Scientist: The binder covers a surface of strands and loops on UPF0339 protein ACIAD0721, where hydrophobic side chains lie among charged and polar ones.

The target sequence is: MSGWYEISQAKDGQYRFVLKAGNGEIILTSELYKAKASAENGIASVQKNSSDDARYERLVAKNDKPYFNLKAANHQVIGTSQFYASEQSRDKGIESVKNNGTTATVKDLTG

The starting nanobody is: EVQLVESGGGLVQAGGSLRLSCVASGIEVEDEILAWYRQPPGNERDWVATIWYDELTYADSVKGRFTVSRDNAKNTLYLQMNSLEPEDTATYYCWDEFNRIWGQGTLVTVSS

In silico complex, binder last:
Amino acid sequence: MSGWYEISQAKDGQYRFVLKAGNGEIILTSELYKAKASAENGIASVQKNSSDDARYERLVAKNDKPYFNLKAANHQVIGTSQFYASEQSRDKGIESVKNNGTTATVKDLTG
Amino acid sequence: EVQLVESGGGLVQAGGSLRLSCVASGIEVEDEILAWYRQPPGNERDWVATIWYDELTYADSVKGRFTVSRDNAKNTLYLQMNSLEPEDTATYYCWDEFNRIWGQGTLVTVSS
């Protein structure tokens, strides 16, 4: 089963989206956007870029946990992963975003 | 500073129940995407459940047995675990998606 995006409004009025795998696990989280349209454009950017391995930036956080960013062609970060326990788990997370990111399904949780 | 502190783990017989707590500071639990994960001995960390506003989602392996809830006044996330099985043995972690903070974990051991 394909995953889906969820878009929601934070307490401060800003917008954020997540990508969920088919089982419901969040696999990618956006930054905050001031406008809903900007968050929607962010979703479109993930849809466009998620299948391209060259768009993934593999990183290690200060706590030594691997994670990744997905970037657009202009090098803007459009989504960030959780902190994984291992590089192997991080790489499985990248594959999950590749497999789910092209979904057209968006669930709008904004009020 | 954001901090998550899990508690409530312990030894329980198969078929039993436990309630885990995750007390948060530096955030309000009602405003966050919060999740439970577990790491079985010798295995990778597995997603268990997520709560975001009124949306609750569960991994297939725990649906119908585990329930996530919040107490906003105590700033606490709960995991009620019923009908526990030996396969539920793991260290359980609370996770804040927005702040990218893990708790230290609480060990649950389910004996047959």

How should I read the comparisons?

Colleague: The structures are computed, and every outcome is a prediction from scoring a modelled interface, not a measurement. Substitutions are all in the binder, and numbering runs sequentially along each chain rather than by an antibody scheme.

Scientist: In CDR2, E55 forms salt bridges with target K20 and K107 but lies near the like-charged target E6. What does E55S do?

Colleague: It ranks worse than the start. The model cannot place the serine reliably, though losing the salt bridges probably outweighs any relief from repulsion.

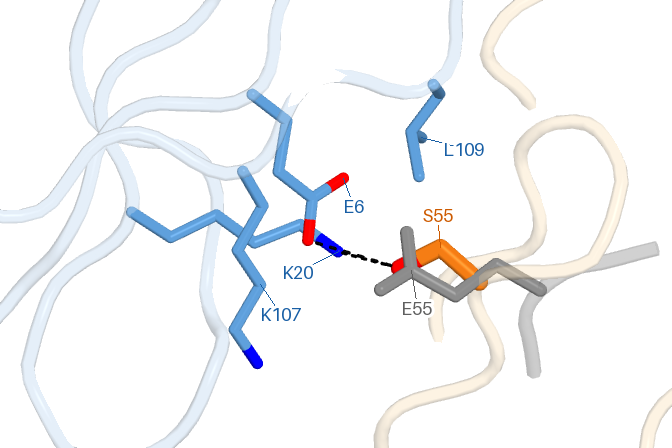
E55S is shown near target E6, K20 and K107, with the old side chain gray, the new one orange and target residues blue. Only one of the repeated predictions is pictured each time, with dashes for its possible hydrogen bonds; only those that persist from model to model count as bonds in the text.

Scientist: In CDR3, E97 rests against target I26 and T29 and hydrogen-bonds to T29. What about E97Y?

Colleague: That is a large predicted gain, and it becomes the running best. The tyrosine contacts I26, while binder R100 picks up target Y67. An aromatic ring may suit this partly hydrophobic patch better than a carboxylate, which is costly to shield from water.

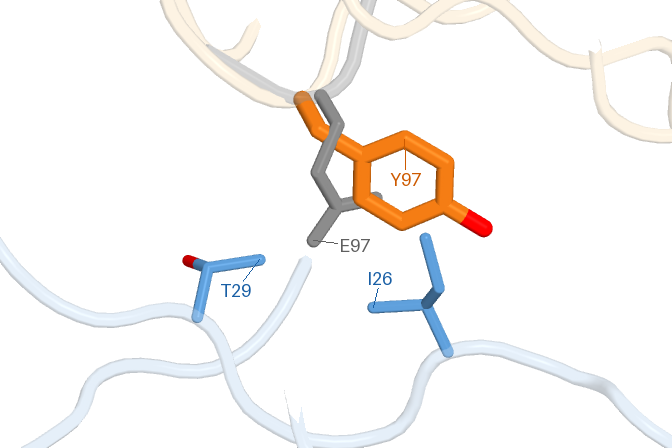
E97Y is shown with target I26 and T29.

Scientist: W52 in CDR2 lies against target S8, V18 and L109. How does W52L fare?

Colleague: It ranks far better and joins Y97 in the running best. Leucine only grazes target E6, V18, I26 and L109, and binder I33 gains contact with target R16. Perhaps removing the bulky indole lets neighbouring residues settle against the target.

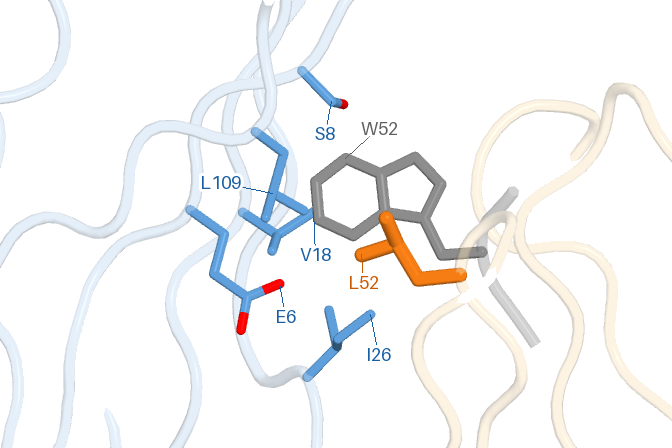
W52L is shown with target E6, S8, V18, I26 and L109.

Scientist: On this background, E55 still pairs with target K20 and K107. What happens with E55Y?

Colleague: Predicted binding is weaker. Tyrosine reaches target L109 and binder T57 meets target G24, but that packing apparently cannot replace the charge pairing.

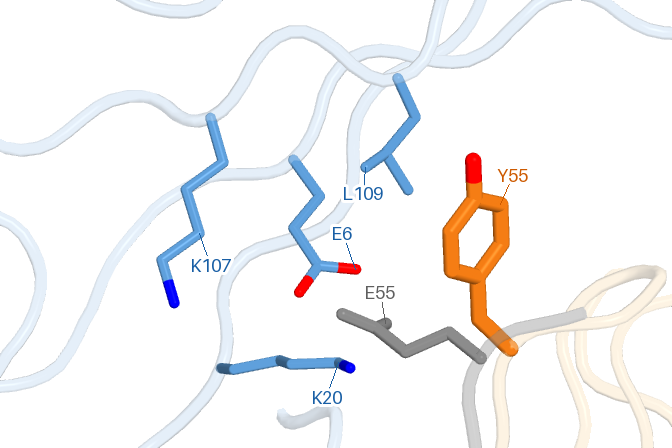
E55Y is shown with target K20, K107 and L109.

Scientist: And E55W, putting tryptophan in place of that salt-bridging glutamate?

Colleague: It is far inferior by the score. Tryptophan also reaches target L109, and among several shifts elsewhere, binder Y97 and F98 lose target T29. The missing charge is again a likely cause, perhaps compounded by bulk.

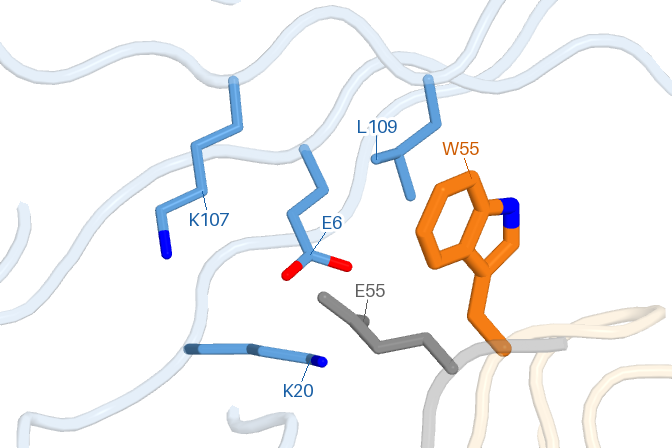
E55W is shown with target K20, K107 and L109.

Scientist: How does E55S, replacing the same lysine partner, behave with L52 and Y97 present?

Colleague: This candidate ranks far worse than the running best. Serine makes no lasting contact, and binder F98 loses target T29. Small and large neutral replacements alike cost something, which points to the negative charge, and E55 stays.

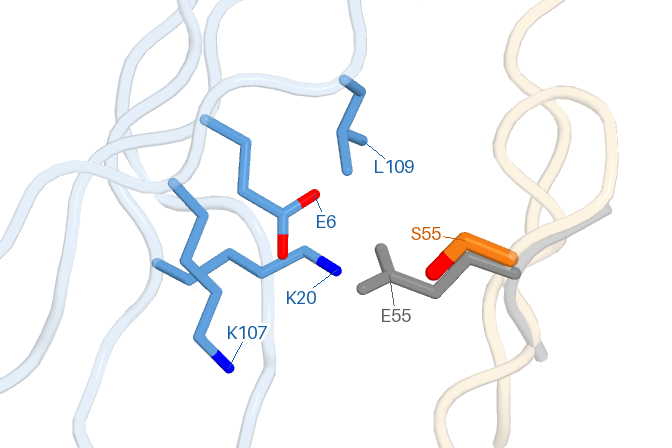
E55S is shown with target E6, K20 and K107.

Scientist: I33 in CDR1 now leans on target R16. What does I33L give?

Colleague: A large predicted loss. Leucine contacts target I26 instead, and binder R100 loses target Y67. The two side chains are equal in size and both hydrophobic, so the position of the branch probably matters.

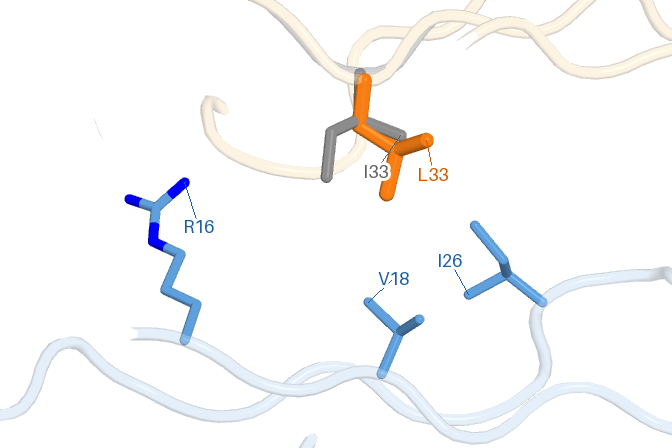
I33L is shown with target R16, V18 and I26.

Scientist: In the running best, Y97 sits against target I26 and T29. How does Y97H compare?

Colleague: It is predicted to bind much more weakly. Histidine keeps I26 but not T29, although binder R100 adds packing with target T80. A smaller, more polar ring may cover this patch less well.

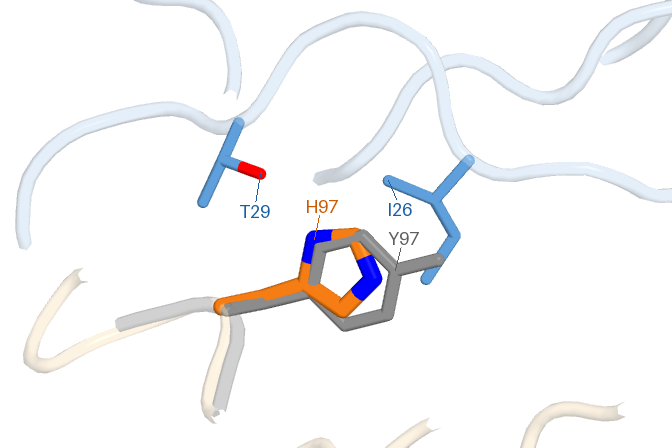
Y97H is shown with target I26 and T29.

Scientist: What if Y97D replaces the ring over those same target residues?

Colleague: It ranks far worse. Aspartate touches both and hydrogen-bonds to T29, but binder W95 loses target F83, and binder R100 loses target Y67 and its hydrogen bond to target T80. As with the original glutamate, a hydrogen bond seems too little to pay for a charge here.

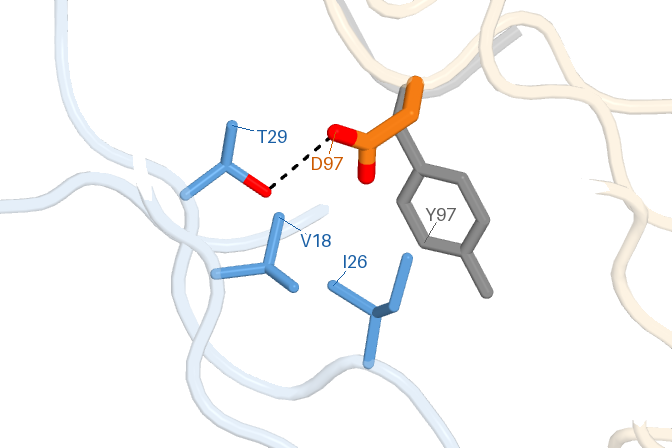
Y97D is shown with target V18, I26 and T29.

Scientist: W95 in CDR3 presses against target Q82 and F83. What comes of W95K?

Colleague: Predicted binding is much weaker. The lysine's placement is uncertain, so its contacts offer no explanation. A flexible, charged chain is plausibly a poor substitute for a broad aromatic face.

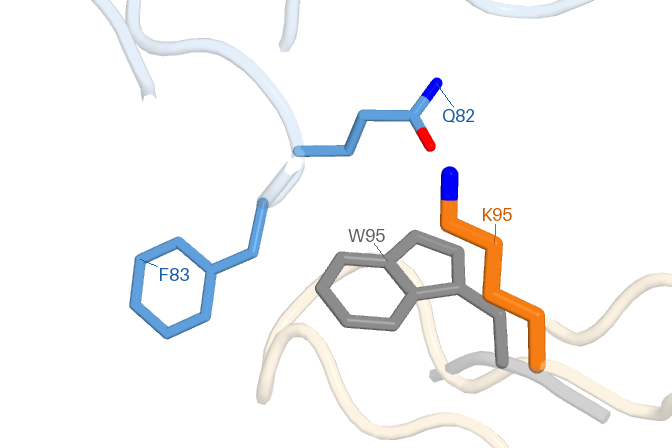
W95K is shown with target Q82 and F83.

Scientist: Also in CDR3, R100 contacts target Y67 and F83 and hydrogen-bonds to T80 and the backbone of S81. What about R100N?

Colleague: The predicted loss is large. Asparagine retains only F83, and binder I33 loses target R16, though binder T57 gains target G24. Asparagine is probably too short to combine packing and hydrogen bonding as arginine does.

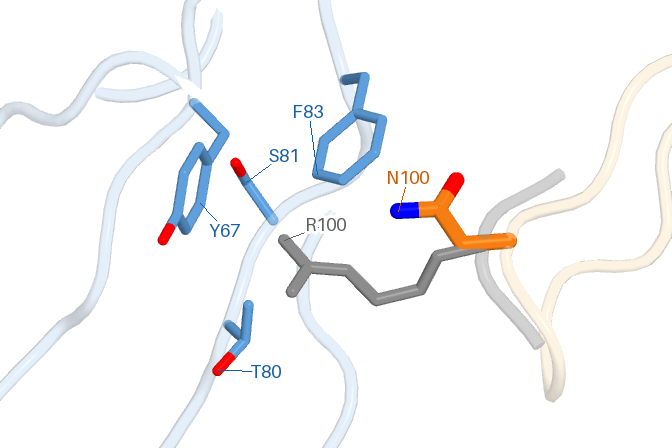
R100N is shown with target Y67, T80, S81 and F83.

Scientist: L52 just brushes target E6, V18, I26 and L109. Does L52V change anything?

Colleague: It ranks about the same, so leucine stays. Valine contacts L109, and binder T50 gains I26. Either modest aliphatic side chain seems to fit where tryptophan may be crowded.

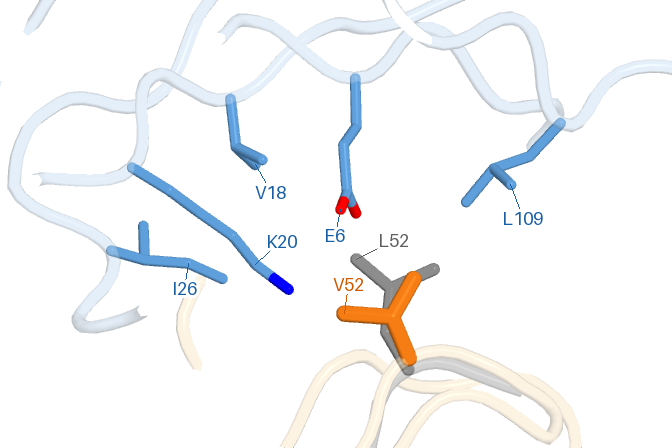
L52V is shown with target E6, V18, I26 and L109.

Scientist: Returning to W95 and its contacts with target Q82 and F83, how does W95S do?

Colleague: By the score it is far inferior. Serine finds no stable partner, and the losses elsewhere include binder Y37's packing against Q82. New contacts, such as a salt bridge from binder E30 to target K11, do not compensate. Together with the lysine result, this suggests the large ring matters.

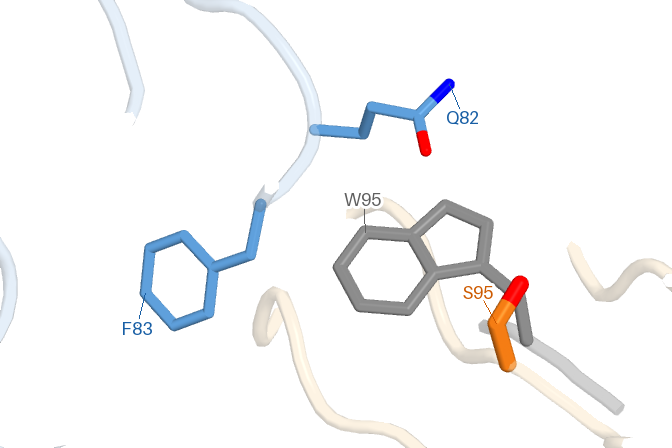
W95S is shown with target Q82 and F83.

Scientist: Y53 in CDR2 touches target S8 and hydrogen-bonds to target R16. What does Y53W do?

Colleague: Predicted binding is essentially unchanged, and the substitution is not kept. Tryptophan only skims target S8, Q9 and R16, so the tyrosine's hydrogen bond may contribute little.

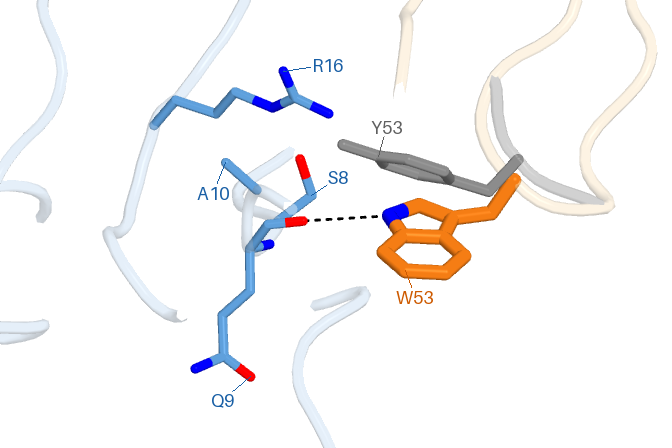
Y53W is shown with target S8, Q9 and R16.

Scientist: F98 in CDR3 lies across target R16, V18 and T29. And F98E?

Colleague: The candidate ranks about level with the running best, which keeps F98. Glutamate forms a salt bridge with R16, while binder Y97 loses T29. The charge pair may roughly offset the lost packing.

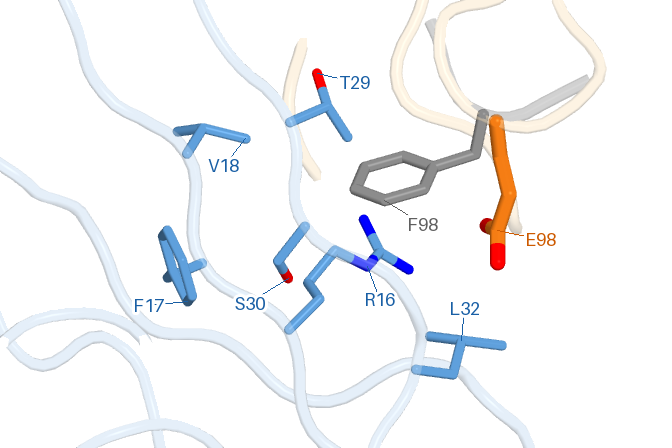
F98E is shown with target R16, V18 and T29.

Scientist: Y53 still has its contacts with target S8 and R16. How does Y53D fare?

Colleague: It is superior by the score and becomes the running best. Aspartate makes only glancing contact with target S8 and L109, so the contacts do not explain the gain. Less bulk or a negative charge in the vicinity of R16 might help, but no salt bridge appears.

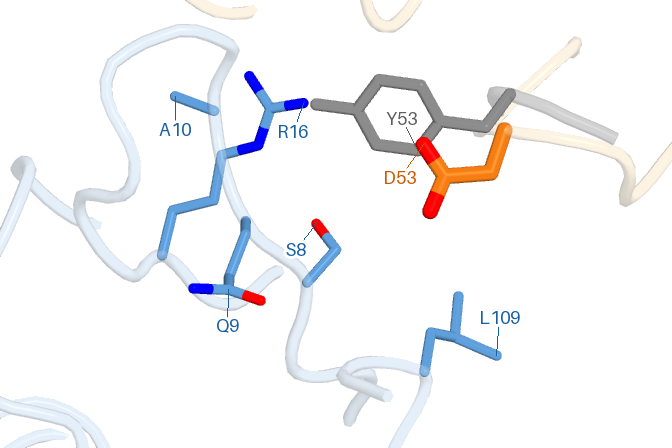
Y53D is shown with target S8, R16 and L109.

Scientist: Y97 continues to cover target I26 and T29. What happens when Y97F removes its hydroxyl?

Colleague: The ranking hardly moves, and tyrosine stays. Phenylalanine keeps both contacts, suggesting that the ring does the work and the hydroxyl is dispensable.

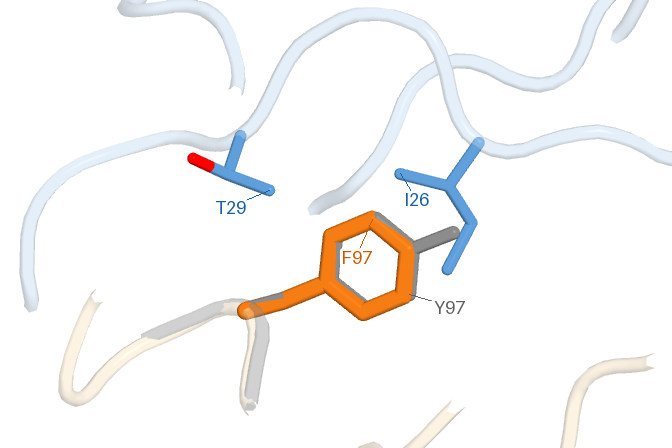
Y97F is shown with target I26 and T29.

Scientist: Which design is best overall?

Colleague: The one carrying W52L, Y53D and E97Y. It ranks far better than the start, and its interface is predicted with confidence.

Its sequence is: EVQLVESGGGLVQAGGSLRLSCVASGIEVEDEILAWYRQPPGNERDWVATILDDELTYADSVKGRFTVSRDNAKNTLYLQMNSLEPEDTATYYCWDYFNRIWGQGTLVTVSS

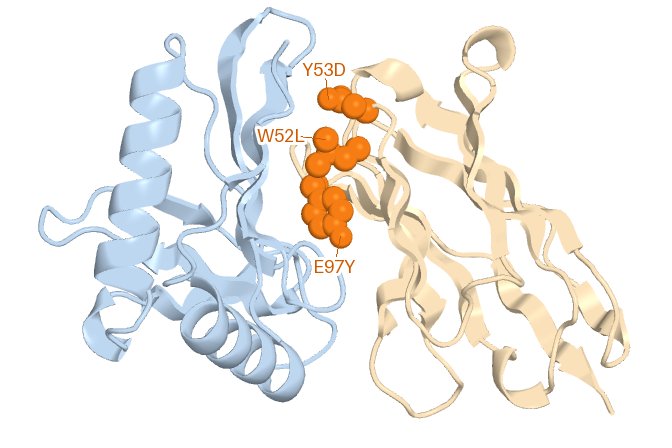
The whole final complex is shown with the target pale blue, the binder pale orange and the side chains from W52L, Y53D and E97Y as orange spheres.

Scientist: So what does this target want from a binder?

Colleague: The predictions favor a CDR3 with tryptophan at 95 against target Q82 and F83, tyrosine or phenylalanine at 97 over target I26 and T29, and arginine at 100 reaching target Y67, T80, S81 and F83. In the other loops, they favor glutamate at 55 to pair with target K20 and K107, isoleucine at 33 against target R16, and leucine or valine at 52. Aspartate is preferred to tyrosine at 53, for unclear reasons, while 98 accepts either phenylalanine's packing or glutamate's salt bridge. Binder framework residues Y37, E44, W47 and W102 also touch the target, as do E28 and D31 in CDR1, but no substitution tests their importance.

The predictions argue against trading the binder's charge at 55 for packing, placing an acid or histidine at 97, or keeping tryptophan at 52. They also disfavor giving up the ring at 95, shortening 100 to asparagine, and even the seemingly mild change to leucine at 33.